Engineer: The target is a DUF4177 domain-containing protein from Roseobacteraceae, with this sequence: MKQFENEVMTFKNGSARDGVKMRDTLSELGLAGWEVVSVVPCDLGSRELMVFLKRELDEAAASQEDAA
The binder is a nanobody, numbered sequentially along the chain shown, and the starting design is: QVQLVESGGGSVQAGGSLRLSCAASGYIDSDFAMGWFRQAPGKEREGVAALRLISGSTYYADSVKGRFTVSLDNAKNTVYLQMNSLKPEDTALYYCAALLLSSSGRIRTRNVIYWGQGTQVTVSA

The two are predicted to dock like this:
Amino acid sequence: MKQFENEVMTFKNGSARDGVKMRDTLSELGLAGWEVVSVVPCDLGSRELMVFLKRELDEAAASQEDAA
Amino acid sequence: QVQLVESGGGSVQAGGSLRLSCAASGYIDSDFAMGWFRQAPGKEREGVAALRLISGSTYYADSVKGRFTVSLDNAKNTVYLQMNSLKPEDTALYYCAALLLSSSGRIRTRNVIYWGQGTQVTVSA
Repeated sequence: MKQFENEVMTFKNGSARDGVKMRDTLSELGLAGWEVVSVVPCDLGSRELMVFLKRELDEAAASQEDAA
Repeated sequence: QVQLVESGGGSVQAGGSLRLSCAASGYIDSDFAMGWFRQAPGKEREGVAALRLISGSTYYADSVKGRFTVSLDNAKNTVYLQMNSLKPEDTALYYCAALLLSSSGRIRTRNVIYWGQGTQVTVSA
């Protein structure tokens, strides 16, 4: 049965610089196996965004944790 | 993009103290934790201490509790590891890391997103 880790992160959304920070962070998370599931505004002005992420928990990763 | 640079490593006699510093360049989201891992020769890399950036909550491996303290200087984007009462078994290559810390606070290598290059700590008897 497939298992998933879940995370929630918030990002500021007030400037083009905030967009670059979000893109760079999500890119690194993607290299580590985190997939964006959804993005929702935290407020009516969308000044902060809540990003839901998941990553598959596989047998190799679970075995690595057990060995530690 | 993001670089973590450790400093403060060196040689010290047992019972001594060292303070490691990790300066972060680039952007690290406040939802990350920052912390320290170590790897002794012939052993796997293990979590030592971590601090959640948003809450300031700290977490320690049992082997270092009461001897090591992790702290953060937000103004300098720098995390520290104060190591007191050092023992020869603390000898290792110490790595700064930015990671997504589990809900239980376990400090796992699989959750690290950014690694430093490491700084050597050698504790002689």
The structures and the binding verdicts alike come from computation; none of them has been measured. Take R110Q first, in CDR3. Does R110Q make this binder a weaker binder of the target?

Analyst: Yes, much weaker, by prediction. In the starting design, the binder's R110 forms a salt bridge with the target's E5, and its backbone hydrogen-bonds to the target's R55. It also lies against A61, and its charge sits close to the like charge of R55. With Q110, the model no longer settles on a reliable placement, so there are no new contacts to compare. A likely reason is that glutamine is polar but uncharged, so it cannot replace the salt bridge to E5. The starting design remains the incumbent.

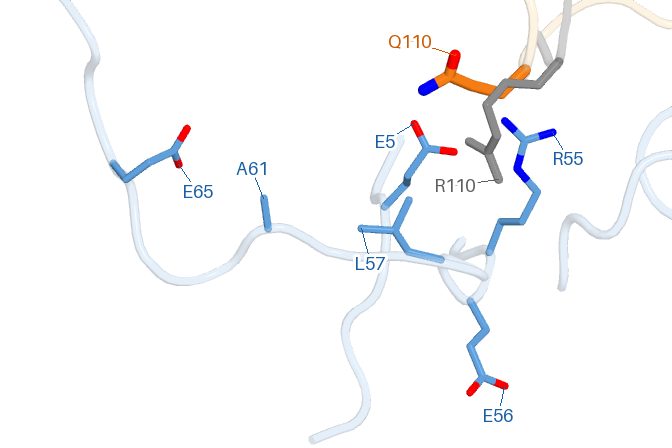
R110Q in close-up, with the old side chain in gray, the new one in orange and target residues including E5, R55 and A61 in blue. In every panel, a dashed line is a polar contact in that particular model; only those that persist from model to model count as bonds in the text.

Engineer: Staying in CDR3, does I113S improve binding, or is it a liability?

Analyst: It's a serious liability, according to the prediction. The binder's I113 rests against E28 and L29 on one of the target's helices, giving the interface a greasy contact beside L29. Once it becomes serine, the predicted complex loses its definition and no dependable contacts can be read. My inference is that serine is too small and too polar to fill isoleucine's place against L29. The incumbent is unchanged.

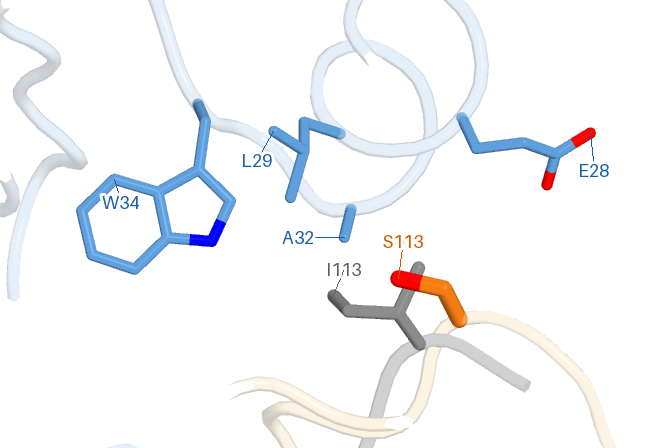
I113S in close-up, with the target's E28, L29, A32 and W34.

Engineer: Next is T109V, between two arginines in CDR3. Would the T109V variant hurt the binder's grip on the target?

Analyst: No, it is predicted to improve it. The contacts at the position itself don't say why: neither T109 nor V109 holds a steady contact with the target. The visible change is next door, where the binder's R110 gains a salt bridge with the target's E65. Valine may favor a loop shape that helps its neighbor, since it is branched and nonpolar, but that is only an inference. The T109V variant becomes the incumbent, and V109 is carried forward.

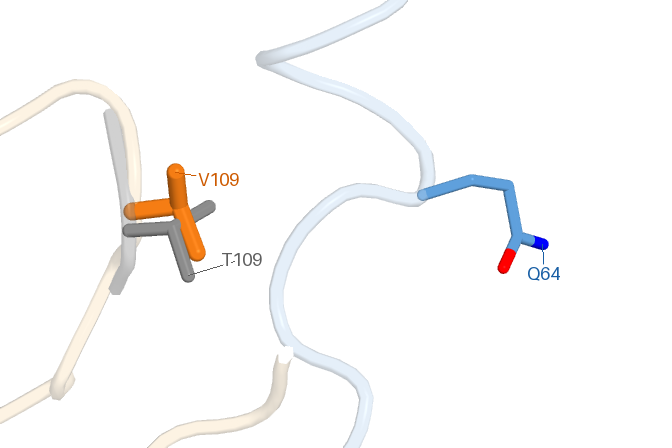
T109V in close-up, with the target's Q64.

Engineer: I am working through a panel of designs and would really appreciate your view: does R108Y + N111Q, both in CDR3, make the binder stick better to the target?

Analyst: No, the prediction is that it makes binding much worse. Before the change, the binder's R108 lies against the target's E65 and forms a salt bridge with it, while N111 hydrogen-bonds to R55. Afterwards the model offers no trustworthy arrangement for either new residue. Tyrosine has no positive charge to pair with E65, which may contribute, but the mutations arrive together and the damage can't be assigned to either one. The incumbent stays.

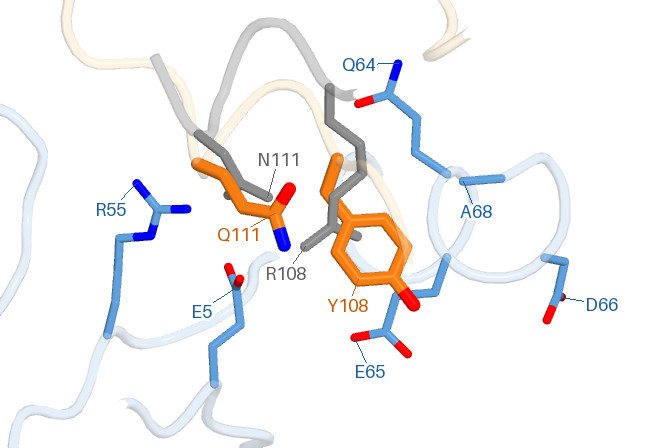
R108Y + N111Q in close-up, with target residues including E5, R55 and E65.

Engineer: Now a pair that spans two loops, D29E in CDR1 and Y114R in CDR3. Does D29E + Y114R make this binder a weaker binder of the target?

Analyst: Yes, weaker, as predicted. The longer E29 actually touches more of the target, reaching F11 and T25 as well as the M9 that D29 already meets. R114 swaps tyrosine's contact with the target's E28 for a salt bridge to the same residue. Elsewhere, the binder's R110 loses its salt bridge with E65 and leans on R55 instead. That puts two positive charges together, a plausible cost, though this pair can't show which mutation is responsible. The incumbent holds its place.

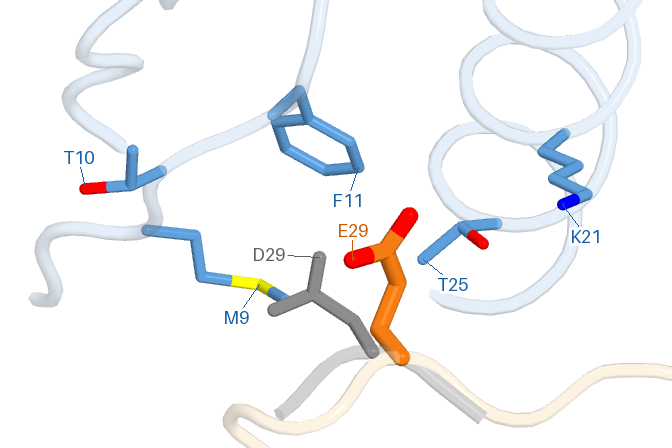
The D29E part of the variant in close-up, with target residues including M9, F11 and T25.

Engineer: Position 29 again, this time with a CDR3 partner: D29Q + N111D. Does it improve binding, or is it a liability?

Analyst: It improves binding, on the model's evidence. Q29 in CDR1 touches the target's M9, F11 and T25, and its side chain hydrogen-bonds to the backbone of T10, whereas D29 meets only M9. In CDR3, D111 replaces asparagine's hydrogen bond to R55 with a salt bridge, although it also sits near the like charge of E5. The binder's L100 gains contact with M9, and R110 exchanges its salt bridge with E65 for one with D58. Opposite charges at D111 and R55 offer one plausible reason, but the pair doesn't separate the two contributions. This variant is the new incumbent, with Q29 and D111 joining V109.

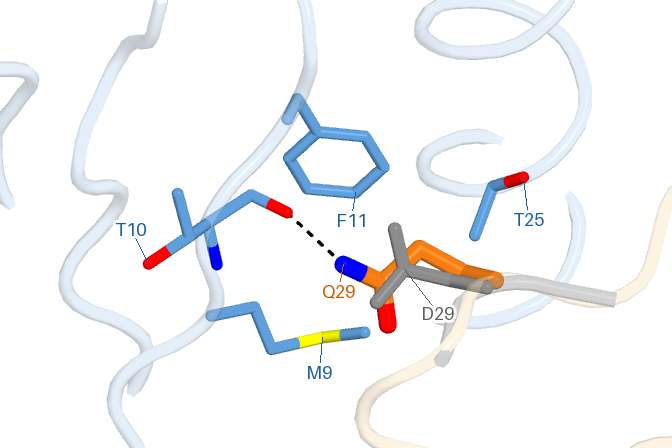
The D29Q part of the variant in close-up, with the target's M9, T10, F11 and T25.

Engineer: With that background, consider L100F in CDR3. Would the L100F variant hurt the binder's grip on the target?

Analyst: Yes, it is predicted to weaken binding. The binder's L100 sits against M9, L29 and W34 of the target. F100 keeps all three and adds E7 and L53, so a simple tally of contacts would point the other way. The larger aromatic ring may fit less comfortably than leucine, but the contacts themselves don't show a cost. L100 stays in the incumbent.

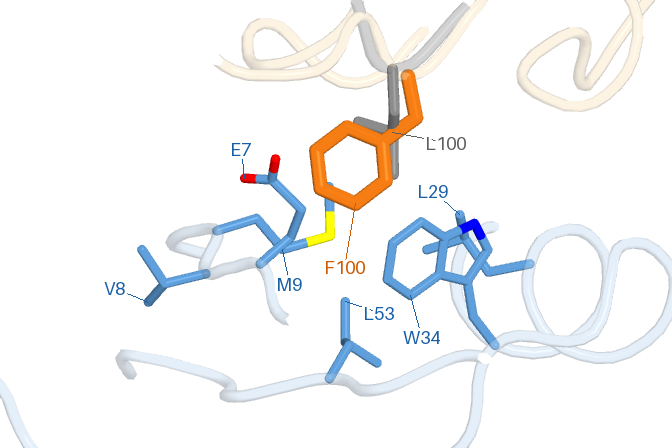
L100F in close-up, with target residues including E7, M9, W34 and L53.

Engineer: Does Y27I + R110Y, one mutation in CDR1 and one in CDR3, make the binder stick better to the target?

Analyst: No, it makes binding worse in the prediction. I27 still touches the target's K21, as Y27 does. The larger rearrangement is at 110, where arginine has salt bridges with E5 and D58. Y110 loses both, lies against R55, D58 and A61, and hydrogen-bonds through its side chain to the backbone of E56 and D58. The backbone bond from position 110 to R55 survives. Losing a positive charge beside two acids is a reasonable suspect, but Y27I could also contribute. The incumbent is kept.

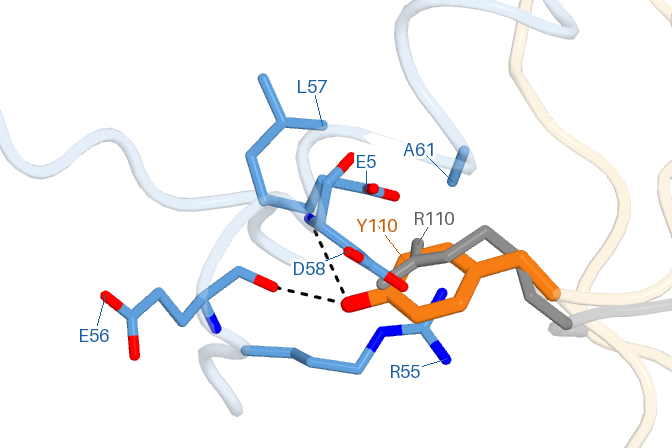
The R110Y part of the variant in close-up, with target residues including E5, R55, E56 and D58.

Engineer: Two CDR1 mutations come next, Y27W + D31Q. Does this variant make the binder a weaker binder of the target?

Analyst: Yes, weaker, according to the model. W27 keeps the contact with the target's K21 and adds F11. Q31 keeps D31's contact with M9 and its side-chain hydrogen bond to the backbone of T10, then adds another to the backbone of V8. Nothing in the contacts explains the decline, since both sites appear to gain. One possibility is that glutamine's lack of charge matters at 31, but the variant cannot separate that from the change at 27. The incumbent doesn't move.

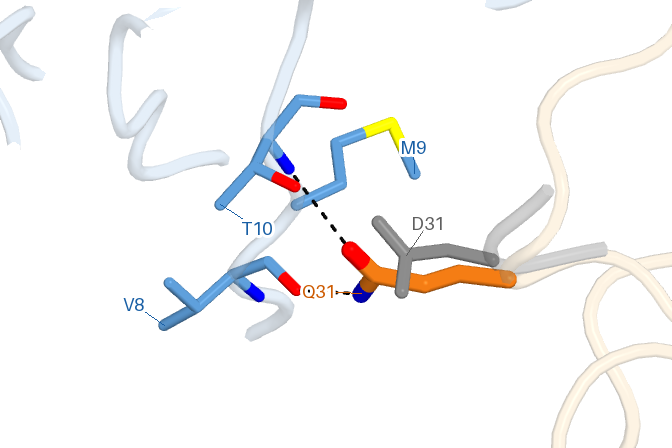
The D31Q part of the variant in close-up, with the target's V8, M9 and T10.

Engineer: Does F32K, also in CDR1, improve binding, or is it a liability?

Analyst: It's a large liability in the prediction. The binder's F32 nestles against M9 on a target strand and T25 on a helix. With lysine there, the model can't place the binder with any assurance. The likely reason is plain: lysine puts a charged, flexible chain where an aromatic ring had been covering M9. F32 stays, as does the rest of the incumbent.

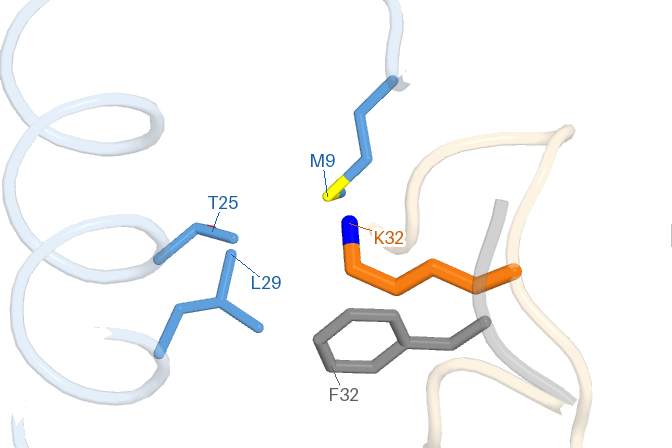
F32K in close-up, with the target's M9, T25 and L29.

Engineer: Would the D31Y + R110S variant, which changes CDR1 and CDR3 together, hurt the binder's grip on the target?

Analyst: Yes, it is expected to weaken binding severely. In the incumbent, D31 touches the target's M9 and its side chain hydrogen-bonds to the backbone of T10. R110 bridges to E5 and D58, and its side chain also bonds to the backbone of E56. The variant yields no dependable binding arrangement, so neither new contact set can be described. Serine is short and uncharged, so the loss of R110's salt bridges probably matters, but D31Y may share the blame. The incumbent remains.

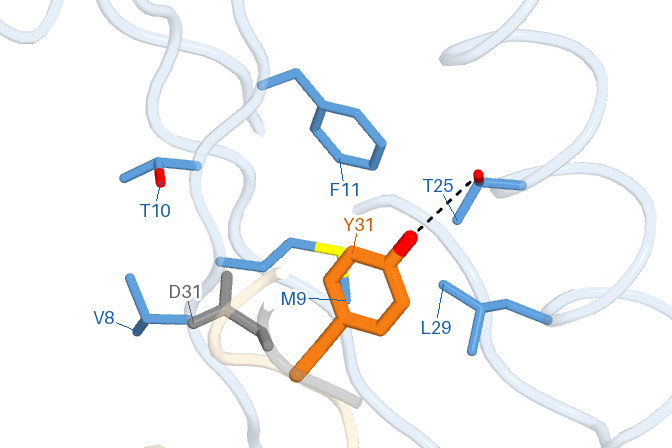
The D31Y part of the variant in close-up, with target residues including M9, T10 and T25.

Engineer: Back to the glutamine carried at 29 in CDR1. Does Q29N make the binder stick better to the target?

Analyst: Yes, it improves binding, as predicted. N29 gives up Q29's contacts with the target's F11 and T25, but keeps M9 and the side-chain hydrogen bond to the backbone of T10. Fewer contacts accompany a better result, so the tally alone is a poor guide here. Asparagine is shorter, and may keep the useful polar bond with less flexible chain to restrain. As the only mutation in this variant, it earns the credit. N29 replaces Q29, and the incumbent now carries N29, V109 and D111.

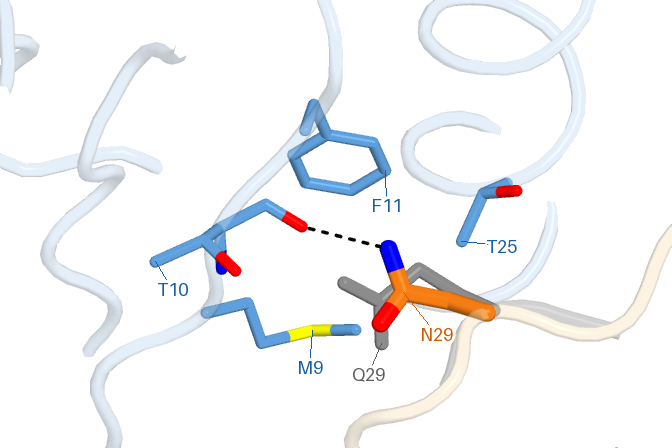
Q29N in close-up, with the target's M9, T10, F11 and T25.

Engineer: Position 27 has so far changed only alongside other residues. On its own, does Y27M make this binder a weaker binder of the target?

Analyst: Yes, weaker, in the model's judgment. Both the old tyrosine and the new methionine touch the target's K21, so the listed contacts don't explain the drop. Methionine does lack tyrosine's aromatic ring and hydroxyl group, and losing one or both may matter. The incumbent retains Y27.

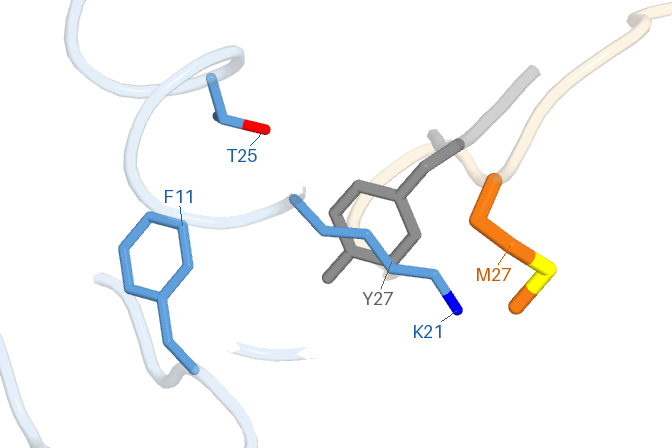
Y27M in close-up, with the target's F11, K21 and T25.

Engineer: R108K in CDR3 preserves the positive charge. Does it improve binding, or is it a liability?

Analyst: Neither; the prediction is neutral. In the incumbent, the binder's R108 forms a salt bridge with E5 while sitting near the like charge of R55. K108 makes only slight contact with E5, and the binder's R110 now also touches R55. The result suggests that R108's bridge to E5 adds little overall, perhaps because the nearby positive charge offsets it. With no gain to carry forward, R108 stays.

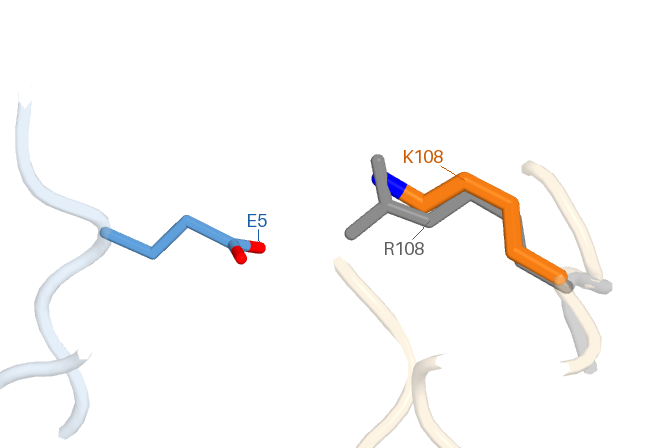
R108K in close-up, with the target's E5.

Engineer: Here is an acid at the CDR1 tyrosine. Would the Y27E variant hurt the binder's grip on the target?

Analyst: Yes, the prediction says it would weaken binding. E27 forms a salt bridge with the target's K21, replacing the contact made by tyrosine's side chain. Opposite charges look attractive on paper, yet they don't make up for losing Y27. An exposed salt bridge can be worth little because both charges must shed water, which may apply here. Y27 remains in the incumbent.

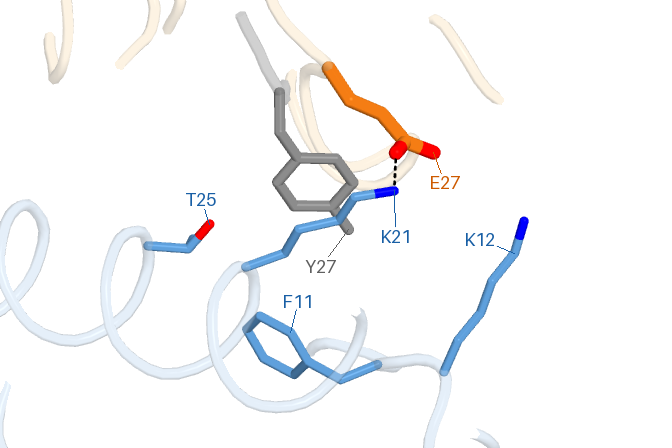
Y27E in close-up, with target residues including K12 and K21.

Engineer: What about a much smaller residue at the same place: does Y27S make the binder stick better to the target?

Analyst: No, it makes binding worse, by prediction. S27 still reaches the target's K21, but serine offers far less surface than tyrosine and has no aromatic ring. That loss of bulk is a plausible reason, though the contact list names the same partner before and after. The incumbent is unchanged.

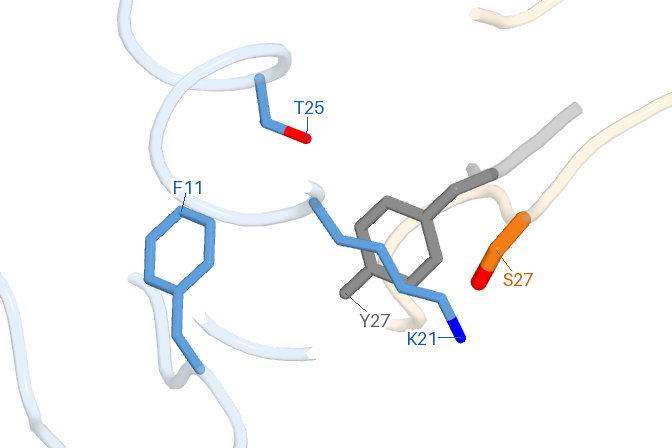
Y27S in close-up, with the target's F11, K21 and T25.

Engineer: Return to 100 in CDR3, now with a smaller side chain. Does L100V make this binder a weaker binder of the target?

Analyst: No, predicted binding is essentially unchanged. The binder's L100 touches M9, L29 and W34; V100 keeps W34, loses the other two and picks up E7. Valine is smaller but still nonpolar, which may be enough to preserve the useful part of this contact. L100 stays because the variant offers no clear advantage.

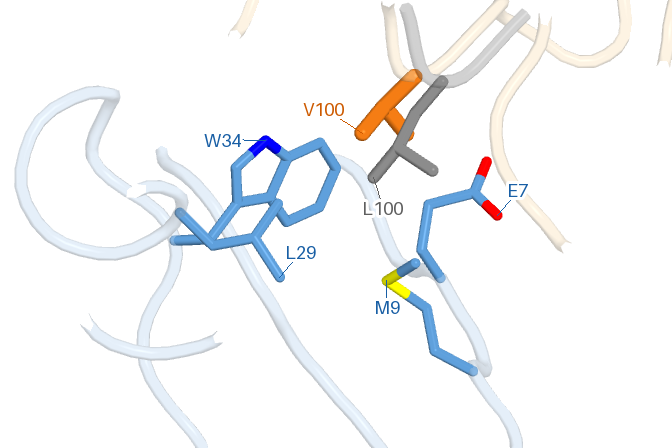
L100V in close-up, with the target's E7, M9, L29 and W34.

Engineer: Y114R appeared earlier with a CDR1 partner. Alone, does it improve binding, or is it a liability?

Analyst: It's a liability, the model predicts. R114 forms a salt bridge with the target's E28, where Y114 had made a side-chain contact. Meanwhile, the binder's L100 loses L29 and gains E7. The new charge pairing evidently doesn't compensate for the lost tyrosine, perhaps because the aromatic surface suits this spot better. This isolates a cost for Y114R, at least in the present background, while leaving D29E's own effect unsettled. The incumbent keeps Y114.

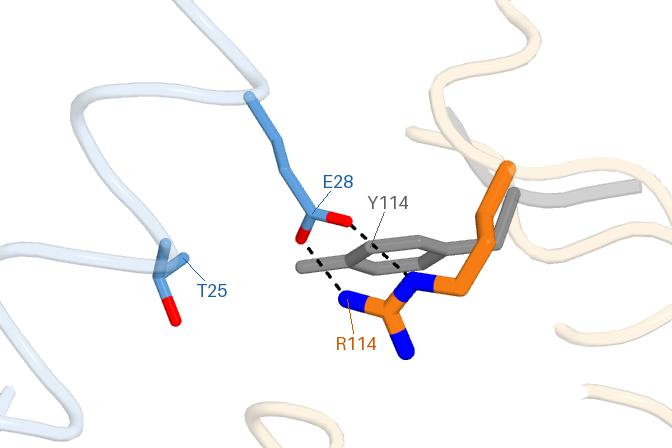
Y114R in close-up, with the target's T25 and E28.

Engineer: D111 also entered as half of a pair. Would the D111Q variant hurt the binder's grip on the target?

Analyst: No, binding is predicted to hold steady. D111 has a salt bridge with the target's R55 but lies near the like charge of E5. Q111 keeps only a faint contact with R55. Around it, the binder's L100 gains E7, R106 reaches A68 and R108's side chain hydrogen-bonds to the backbone of Q64, while F32 loses L29. Removing both the attraction and the repulsion may roughly balance out. D111 stays in the incumbent.

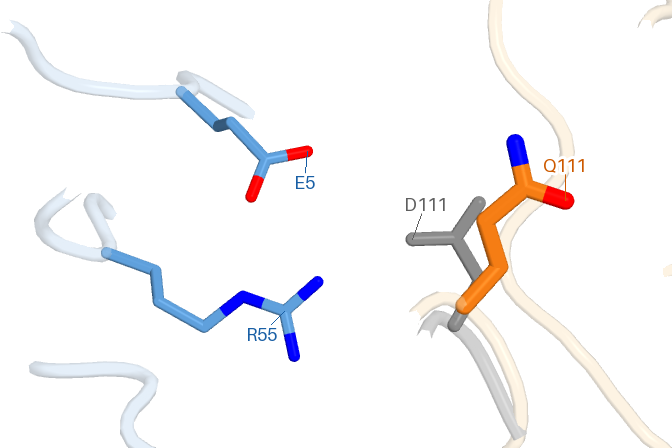
D111Q in close-up, with the target's E5 and R55.

Engineer: Which design stands as the overall best, and how does it compare with the start?

Analyst: The best is the incumbent carrying D29N + T109V + N111D, predicted to be a far stronger binder than the starting design. Its full sequence is: QVQLVESGGGSVQAGGSLRLSCAASGYINSDFAMGWFRQAPGKEREGVAALRLISGSTYYADSVKGRFTVSLDNAKNTVYLQMNSLKPEDTALYYCAALLLSSSGRIRVRDVIYWGQGTQVTVSA

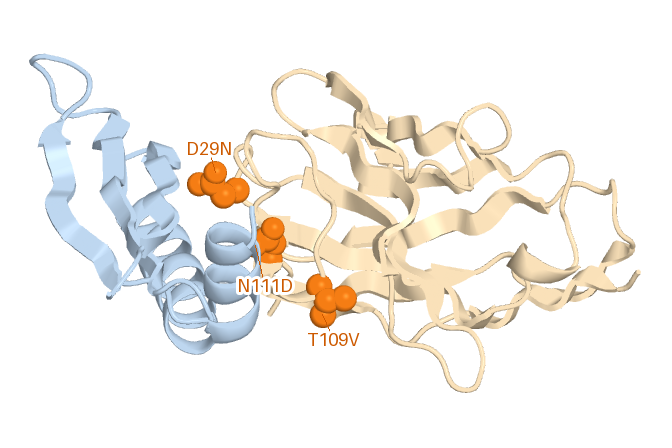
The whole final complex, with the target in pale blue, the binder in pale orange and the side chains that differ from the start as orange spheres.

Engineer: What, then, does this target want from a binder?

Analyst: The predictions favor a nonpolar core with selective polar contacts around it. In CDR1, keep an aromatic at F32 against the target's M9, T25 and L29; lysine there is heavily penalized. In CDR3, keep I113 against E28 and L29, because serine is also a large setback. At 100, near W34, leucine and valine score alike, while the bulkier phenylalanine does worse despite touching more.

Tyrosine is the favored choice at both 27 and 114. At 27, methionine, glutamate and serine each weaken predicted binding alone, and the isoleucine and tryptophan variants also fall, though with partner mutations. Matching a charge to K21 or E28 is no substitute for either tyrosine.

At 110, near E5 and D58, keep arginine. Glutamine alone is badly damaging, and the tyrosine and serine variants also lose ground, with partners that blur the cause. Position 108 tolerates lysine; the failure of its tyrosine variant is tangled up with N111Q.

For the backbone of T10, a short polar side chain at 29 works well: asparagine beats glutamine directly. Aspartate at 31 makes a similar bond and is best kept, although both of its replacements were tested in pairs. Valine at 109 helps without a steady contact of its own. At 111, aspartate is acceptable, but glutamine matches it, so its salt bridge with R55 shouldn't be given much credit.

Above all, avoid polar or charged replacements in the nonpolar core, and don't judge a mutation by how many contacts it adds.